Side-chain requirements of a nanobody interface with a winged helix domain

A protein surface that mixes exposed hydrophobic side chains with charged ones poses a double problem for a binder, which must cover the former without stripping the latter of water and leaving them unpaired. The site examined here, on a winged helix DNA-binding domain-containing protein from Alphaproteobacteria, was of this kind, with alanine, leucine and phenylalanine lying among arginines and aspartates in helices and loops.

The target had the sequence: MVSDMTEEQPDRIIHQPVRTRIMAALFPLDPGAMLEFRDLKILTGASDGNLGGHITALEKARYIEVIKDFKAKRPRTRLMLSAEGRKAFDAYRTFLRALLDDGG

The starting binder was a nanobody (VHH) of 114 residues: DVQLQESGGGLVQAGGSLRLSCAASGSVSSFLYLGWWRQAPGKEREFVARILGLEKTELADSVKGRFTISIDSAENTLALQMNRLKPEDTAVYYCFASSIFPYWGQGTQVTVSS

The predicted pose of the binder on its target:
Amino acid sequence: MVSDMTEEQPDRIIHQPVRTRIMAALFPLDPGAMLEFRDLKILTGASDGNLGGHITALEKARYIEVIKDFKAKRPRTRLMLSAEGRKAFDAYRTFLRALLDDGG
Amino acid sequence: DVQLQESGGGLVQAGGSLRLSCAASGSVSSFLYLGWWRQAPGKEREFVARILGLEKTELADSVKGRFTISIDSAENTLALQMNRLKPEDTAVYYCFASSIFPYWGQGTQVTVSS
Repeated sequence: MVSDMTEEQPDRIIHQPVRTRIMAALFPLDPGAMLEFRDLKILTGASDGNLGGHITALEKARYIEVIKDFKAKRPRTRLMLSAEGRKAFDAYRTFLRALLDDGG
Repeated sequence: DVQLQESGGGLVQAGGSLRLSCAASGSVSSFLYLGWWRQAPGKEREFVARILGLEKTELADSVKGRFTISIDSAENTLALQMNRLKPEDTAVYYCFASSIFPYWGQGTQVTVSS
């Protein structure tokens, strides 16, 4: 009998190129550290609208927290990884690692 | 598979300077984060400096004004210029590169004598 761990499905919210990059950018940050929307544009190469939609999807999944405030009277959108998002991305990376190196 | 190799560590007197380099086997422009972390004896590894997307630099408060992080795209290296070194900067310094998975170098020792 062959046990095939690859039959497990990756997290469908995270498993999308832009959303994976958003999560990957936030994951190595210290707890409470944030990225601005413009930082994510640099990291993803996505347009404003495309990036906004992916951020909304991650926020609805409760994987990130979106903080909107003002700096010098200009709107500022910052993002941080939630505890739930950190757990989910860690599981996502574990899934990818298992596919690549057989749990080695 | 990415390999990172640090160089430039050594023994230096307090107030002195060192420049660390990190050579990467893959393009440095392909990573989300490039940076430096350090670990002093008996302490946990701590953040020193990083570059986000080749544009935004972040430095730990303890090194602001003394350390500078940079990338030389032509040499495909990450550098850490360390000035006005203090004994508390003594540590093994690790090059760090990340996208979905993190990659660490093997570390280079920096020792600052008083």

Residues were numbered sequentially along each chain, without an antibody numbering scheme. All structures and outcomes were computational predictions, and none was tested experimentally. Every mutation was made in the nanobody, and each variant was built on and compared with the baseline, the best design up to that point.

The first variant carried Tyr33→Leu in CDR1 and was predicted to bind more tightly. The tyrosine had donated a hydrogen bond to the backbone of target Ala25 and rested against Ala25, Pro28 and Leu29, whereas leucine kept only Pro28. Elsewhere, binder Leu32 reached target Arg21, and binder Arg50 reached target Leu29. The smaller side chain may have let its neighbours settle closer, outweighing the lost hydrogen bond. This variant became the baseline.

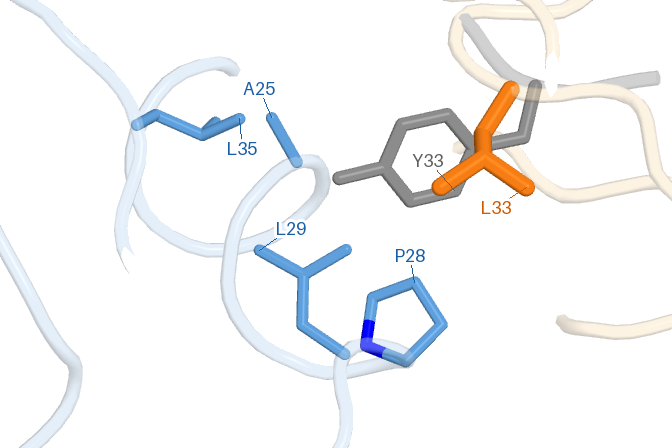
Tyr33→Leu beside target Ala25, Pro28, Leu29 and Leu35, with the old side chain in gray, the new one in orange and target residues in blue. Only one of the repeated predictions is pictured each time, with dashes for its possible hydrogen bonds; only those that persist from model to model count as bonds in the text.

Combining Ser99→Met with Phe101→Asn in CDR3 made the modelled interaction much weaker. Ser99 had only grazed target Ala24, but Phe101 had lain across target Arg93, Leu96, Arg97 and Leu100. The variant could not be placed reliably on the target. Losing the ring from this surface of leucines and long arginine chains was a plausible cause, although the methionine could also have contributed. The baseline was unchanged.

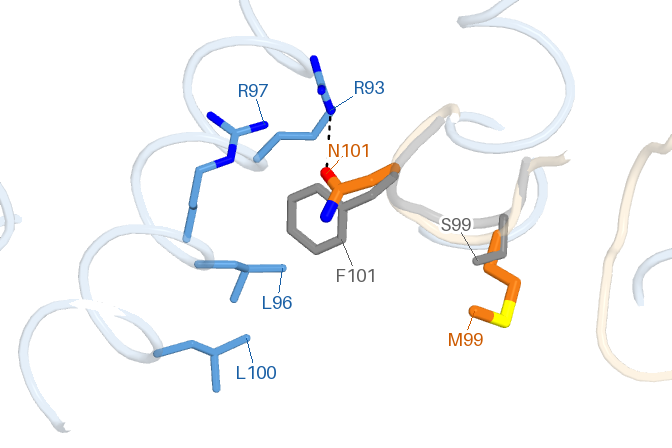
Phe101→Asn and Ser99→Met, shown with target Arg93, Leu96, Arg97 and Leu100.

Pro102→Glu, also in CDR3, was predicted to be highly advantageous. Proline had scarcely reached target Arg93, while glutamate formed a salt bridge with it and lay against target Phe27 and Pro28. The side chain seemed to suit both features of this spot, offering a carboxylate to the arginine and methylene groups to the nonpolar rings. Although binder Phe101 lost contact with target Leu100, the mutation was carried forward.

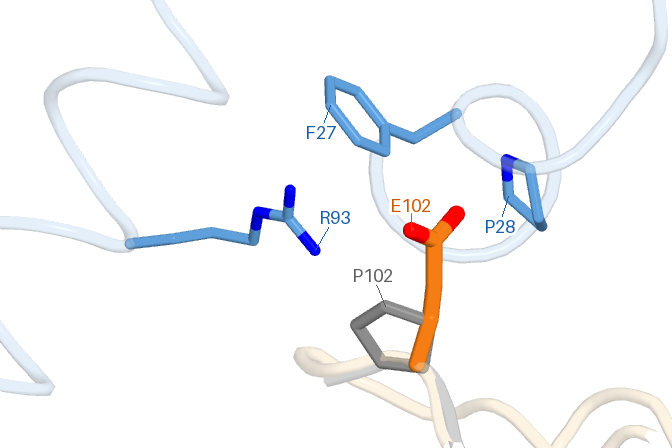
Pro102→Glu with target Phe27, Pro28 and Arg93.

With Arg50→Leu and Glu55→Lys in CDR2, the modelled interaction became weaker. Position 50 remained at the fringe of target Leu29, position 55 still leaned on target Ile42, and binder Leu52 gained target Leu43. These contacts did not explain the decline, and the pair was discarded.

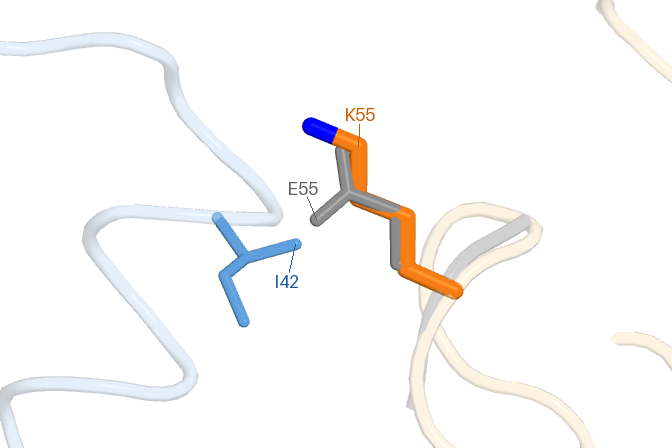
Glu55→Lys, one of the two mutations, next to target Ile42.

The CDR3 mutation Ser98→Leu was predicted to be severely damaging. Leucine made firm contact with target Pro28, which serine had only brushed, and binder Leu52 again gained target Leu43. However, binder Phe96 lost target Pro28, and binder Glu102 lost target Phe27. The added bulk apparently displaced neighbours that were already well placed, so serine was retained.

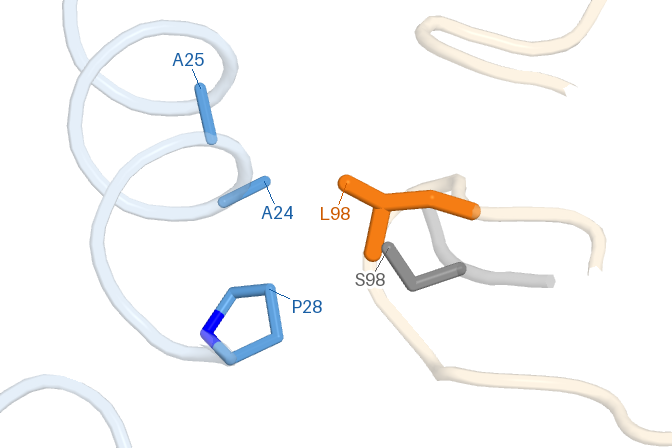
Ser98→Leu near target Ala24, Ala25 and Pro28.

A variant with Gly53→Ile in CDR2 was predicted to bind more weakly. Glycine had been marginally close to target Ile42 and Leu43; isoleucine pressed against both, as well as Asp39, while binder Leu32 lost target Arg21. A branched side chain may have strained the loop or shielded the aspartate without pairing its charge. Glycine stayed in the baseline.

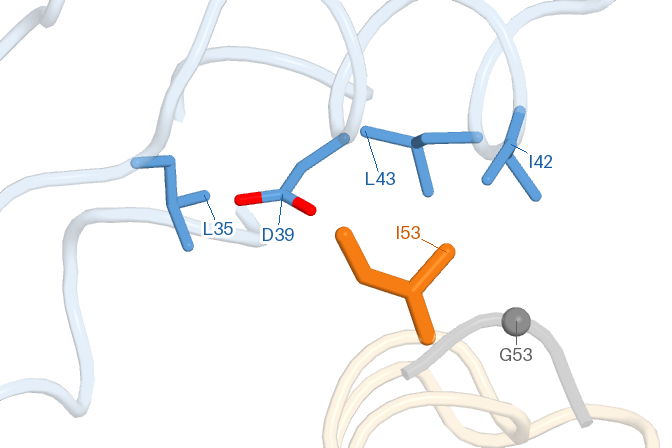
Gly53→Ile with target Leu35, Asp39, Ile42 and Leu43.

Introducing Ile100→Leu and Phe101→Trp together in CDR3 strengthened the modelled interaction. Position 100 exchanged target Thr20 and Leu96 for Phe89, keeping both its packing and its backbone hydrogen bond with Arg93. Tryptophan met target Arg93 and Arg97 as phenylalanine had, but with a broader ring, a type of surface that generally suits arginine. Further away, binder Phe47 gained target Asp30 and binder Arg50 formed a salt bridge with it, while binder Leu32 lost target Arg21. Neither mutation could be credited alone, and both entered the baseline.

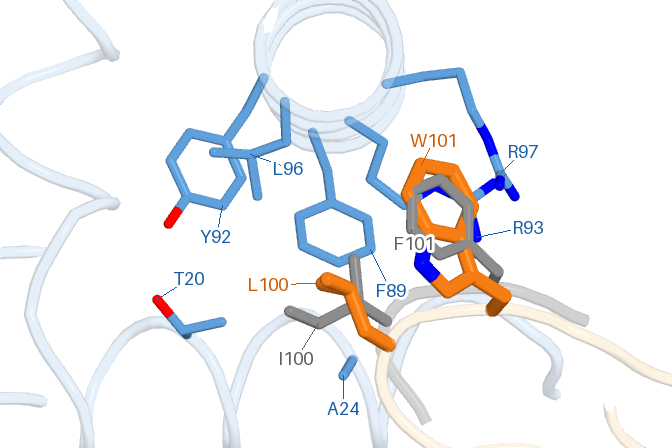
Ile100→Leu and Phe101→Trp among target Thr20, Ala24, Phe89, Tyr92, Arg93, Leu96 and Arg97.

Leu54→Gln in CDR2 was predicted to be tolerated, with essentially no change. Neither side chain had a persistent contact with the target, which probably explained the indifference to polarity. Binder Leu32 lost target Ala25 without evident cost. The mutation was not adopted.

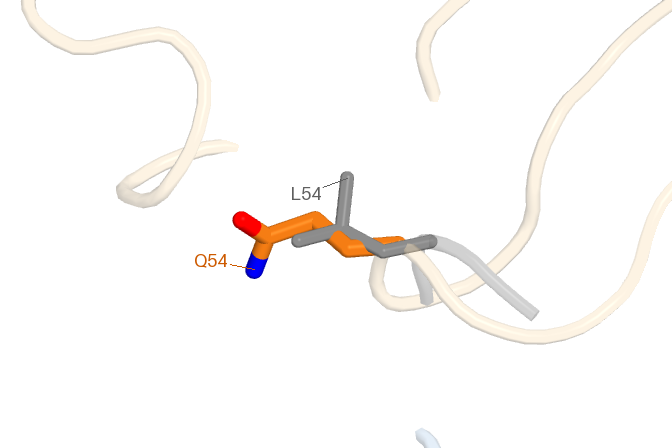
Leu54→Gln, with no target residue close enough to be drawn.

The pairing of Arg50→Val and Trp101→Asp was predicted to bind far more weakly. It removed the arginine that touched target Leu29 and paired with Asp30, together with the ring lying against target Arg93 and Arg97, and no dependable binding arrangement emerged. Aspartate might have seemed a natural partner for two arginines, but any attraction it offered evidently failed to make up for the combined losses. The baseline stood.

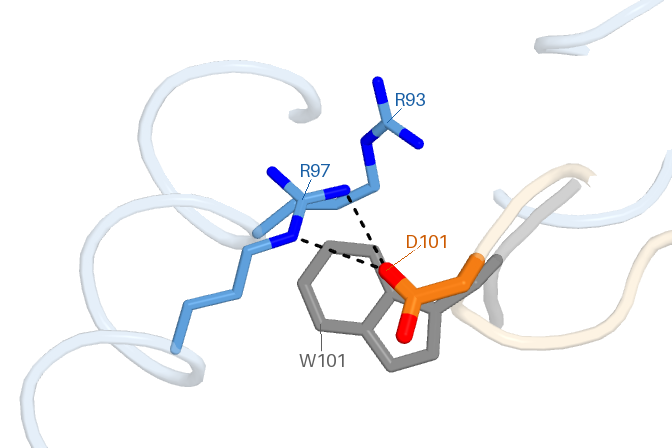
Trp101→Asp, one of the two mutations, with target Arg93 and Arg97.

When Leu52→Ile and Lys56→Arg were made in CDR2, the modelled interaction grew stronger. Isoleucine kept the contacts of leucine with target Leu35 and Asp39 and added Leu43. Arginine preserved the packing and salt bridge of lysine with target Asp39, although it came near the like charge of target Arg38. A better fit between the two target leucines, or the wider hydrogen-bonding reach of arginine, could have accounted for the gain. Both mutations were carried forward.

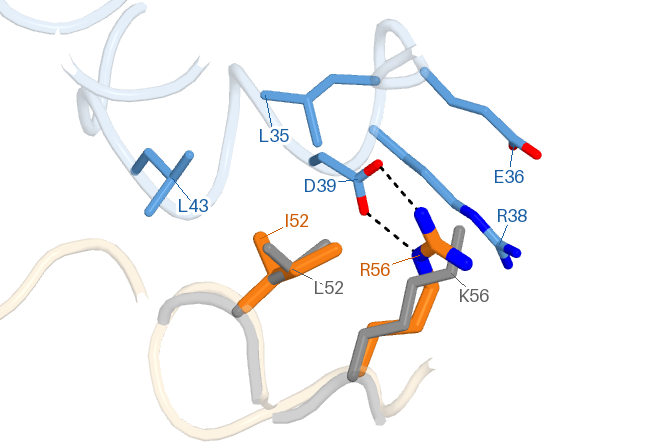
Leu52→Ile and Lys56→Arg with target Leu35, Glu36, Arg38, Asp39 and Leu43.

Glu55→Asp left the modelled interaction about the same. The shorter acid still rested on target Ile42, suggesting that this contact did not depend on the extra methylene group. The baseline kept glutamate.

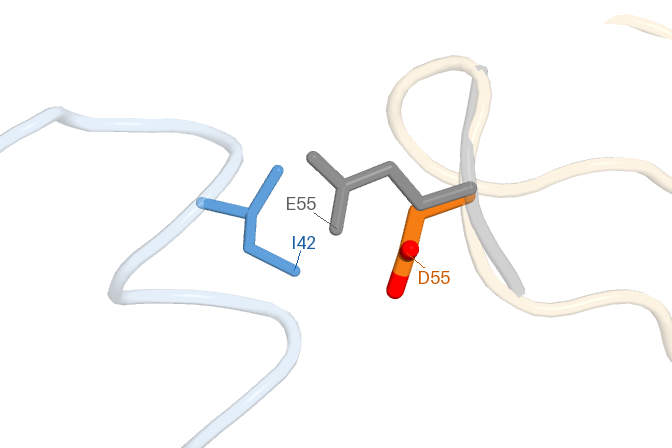
Glu55→Asp beside target Ile42.

The double reversion Ile52→Leu and Trp101→Phe was predicted to be damaging. Leucine held target Leu35 but lost Asp39 and Leu43, while phenylalanine met the same two target arginines as tryptophan. Binder Leu33 gained target Ala25, and binder Ser98 gained target Pro28, without offsetting the decline. The result supported keeping isoleucine and tryptophan, though it did not separate their contributions.

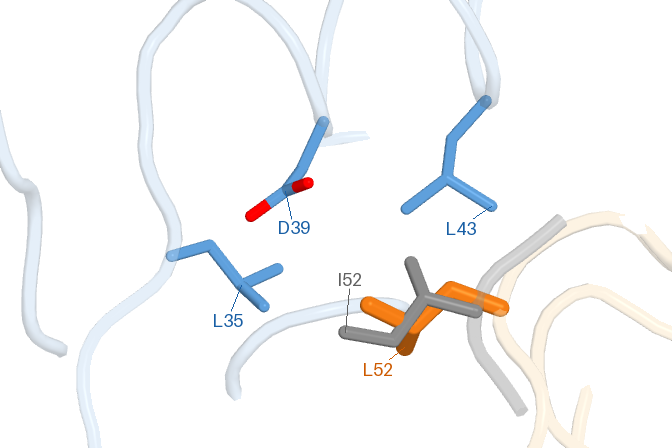
Ile52→Leu, one of the two mutations, with target Leu35, Asp39 and Leu43.

Weaker binding was predicted for Leu33→Phe combined with Glu55→Gly. Phenylalanine extended the contact at position 33 from target Pro28 to Ala25, Leu29 and Leu35, whereas glycine gave up target Ile42. Binder Ser98 gained target Pro28, but binder Ile52 lost target Leu35. The ring may have competed with Ile52 for space, consistent with the earlier advantage of leucine over tyrosine, although the glycine could equally have been responsible. Neither mutation was kept.

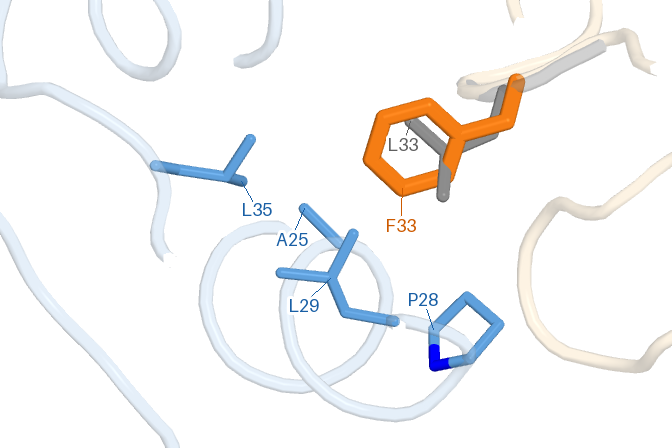
Leu33→Phe, one of the two mutations, with target Ala25, Pro28, Leu29 and Leu35.

Ser98→Phe greatly weakened the modelled interaction. Where serine had hardly met target Pro28, the ring lay against Ala24, Phe27 and Pro28. In exchange, binder Glu102 lost target Phe27 and Pro28, and binder Leu100 no longer packed against target Arg93. As with leucine at this position, the larger group seemed to disturb the rest of CDR3, and serine remained.

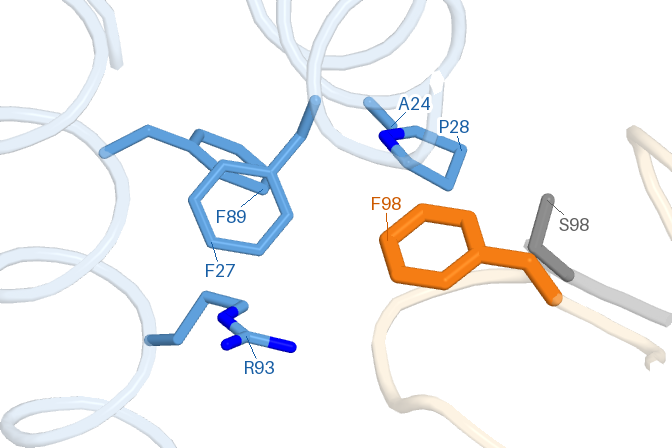
Ser98→Phe with target Ala24, Phe27, Pro28, Phe89 and Arg93.

For Ile52→Asn, the prediction was much weaker binding. Asparagine made only glancing contact with target Leu35, Asp39 and Leu43, all of which isoleucine had engaged, and the binder framework residues Trp37 and Phe47 lost target Asp30. A polar amide was presumably a poor substitute between two leucines, with effects that spread beyond its own position. Isoleucine was retained.

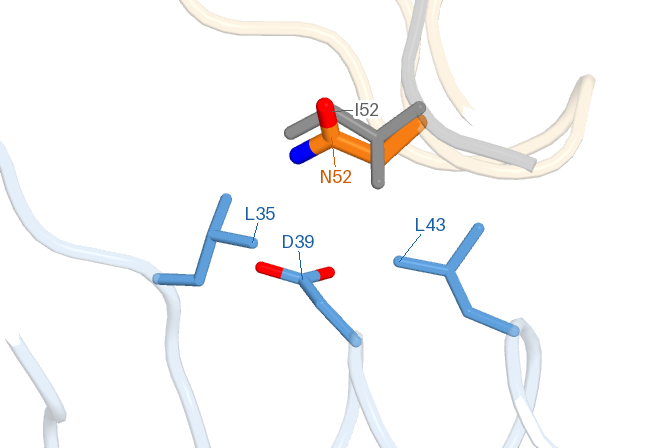
Ile52→Asn with target Leu35, Asp39 and Leu43.

Leu32→Met in CDR1 and Leu100→Phe in CDR3 were together predicted to be tolerated, with no clear gain or loss. Methionine added target Arg21 to the existing contacts with Ala24, Ala25 and Leu43. Phenylalanine added target Thr20, Tyr92 and Leu96 while preserving Phe89, Arg93 and the backbone hydrogen bond. Binder Arg56 gained target Glu36, but binder Ile52 lost target Leu43. Gains and losses may have cancelled, and the baseline was left as it was.

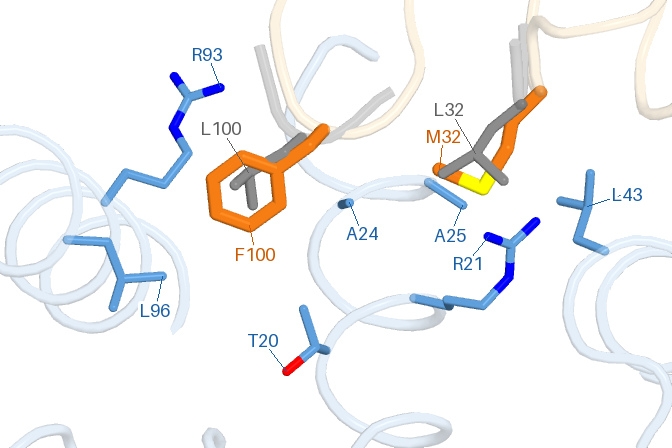
Leu100→Phe and Leu32→Met with target Thr20, Arg21, Ala24, Ala25, Leu43, Arg93 and Leu96.

The best design overall therefore carried Tyr33→Leu, Leu52→Ile, Lys56→Arg, Ile100→Leu, Phe101→Trp and Pro102→Glu. It was predicted to bind far more tightly than the starting nanobody, with a confidently modelled interface.

Its sequence was: DVQLQESGGGLVQAGGSLRLSCAASGSVSSFLLLGWWRQAPGKEREFVARIIGLERTELADSVKGRFTISIDSAENTLALQMNRLKPEDTAVYYCFASSLWEYWGQGTQVTVSS

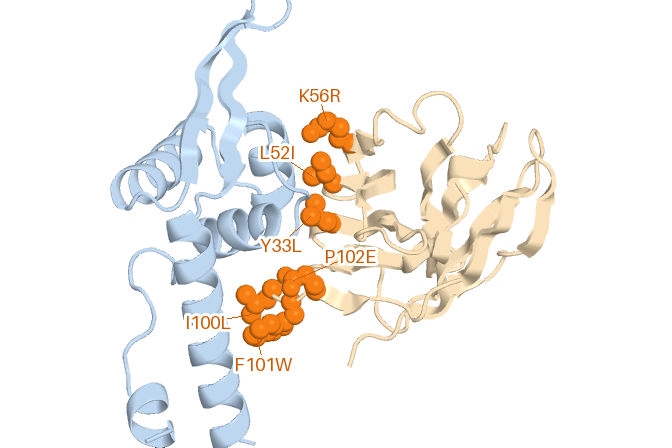
The final complex, with the target in pale blue, the binder in pale orange and the side chains that differ from the start as orange spheres.

Taken together, the predictions favored a binder that engaged target Arg93 in several ways, through glutamate at binder position 102, an aromatic ring at 101 that also met target Arg97, and a hydrophobic residue at 100 that reached target Phe89. They favored isoleucine at binder position 52 against target Leu35 and Leu43, and leucine at 33 beside target Pro28. In the best model, binder Leu32 covered target Ala24 and Ala25, binder Phe96 adjoined target Pro28, and arginines at 50 and 56 paired with target Asp30 and Asp39, respectively. Position 54 accepted a polar residue, and 55 accepted either acid. The predictions disfavored bulk at binder positions 53 and 98, a polar amide at 52 and, on the evidence of double mutants only, small polar or acidic residues at 101. Additional contacts were no guarantee of tighter predicted binding, particularly when they came at the expense of neighbouring side chains.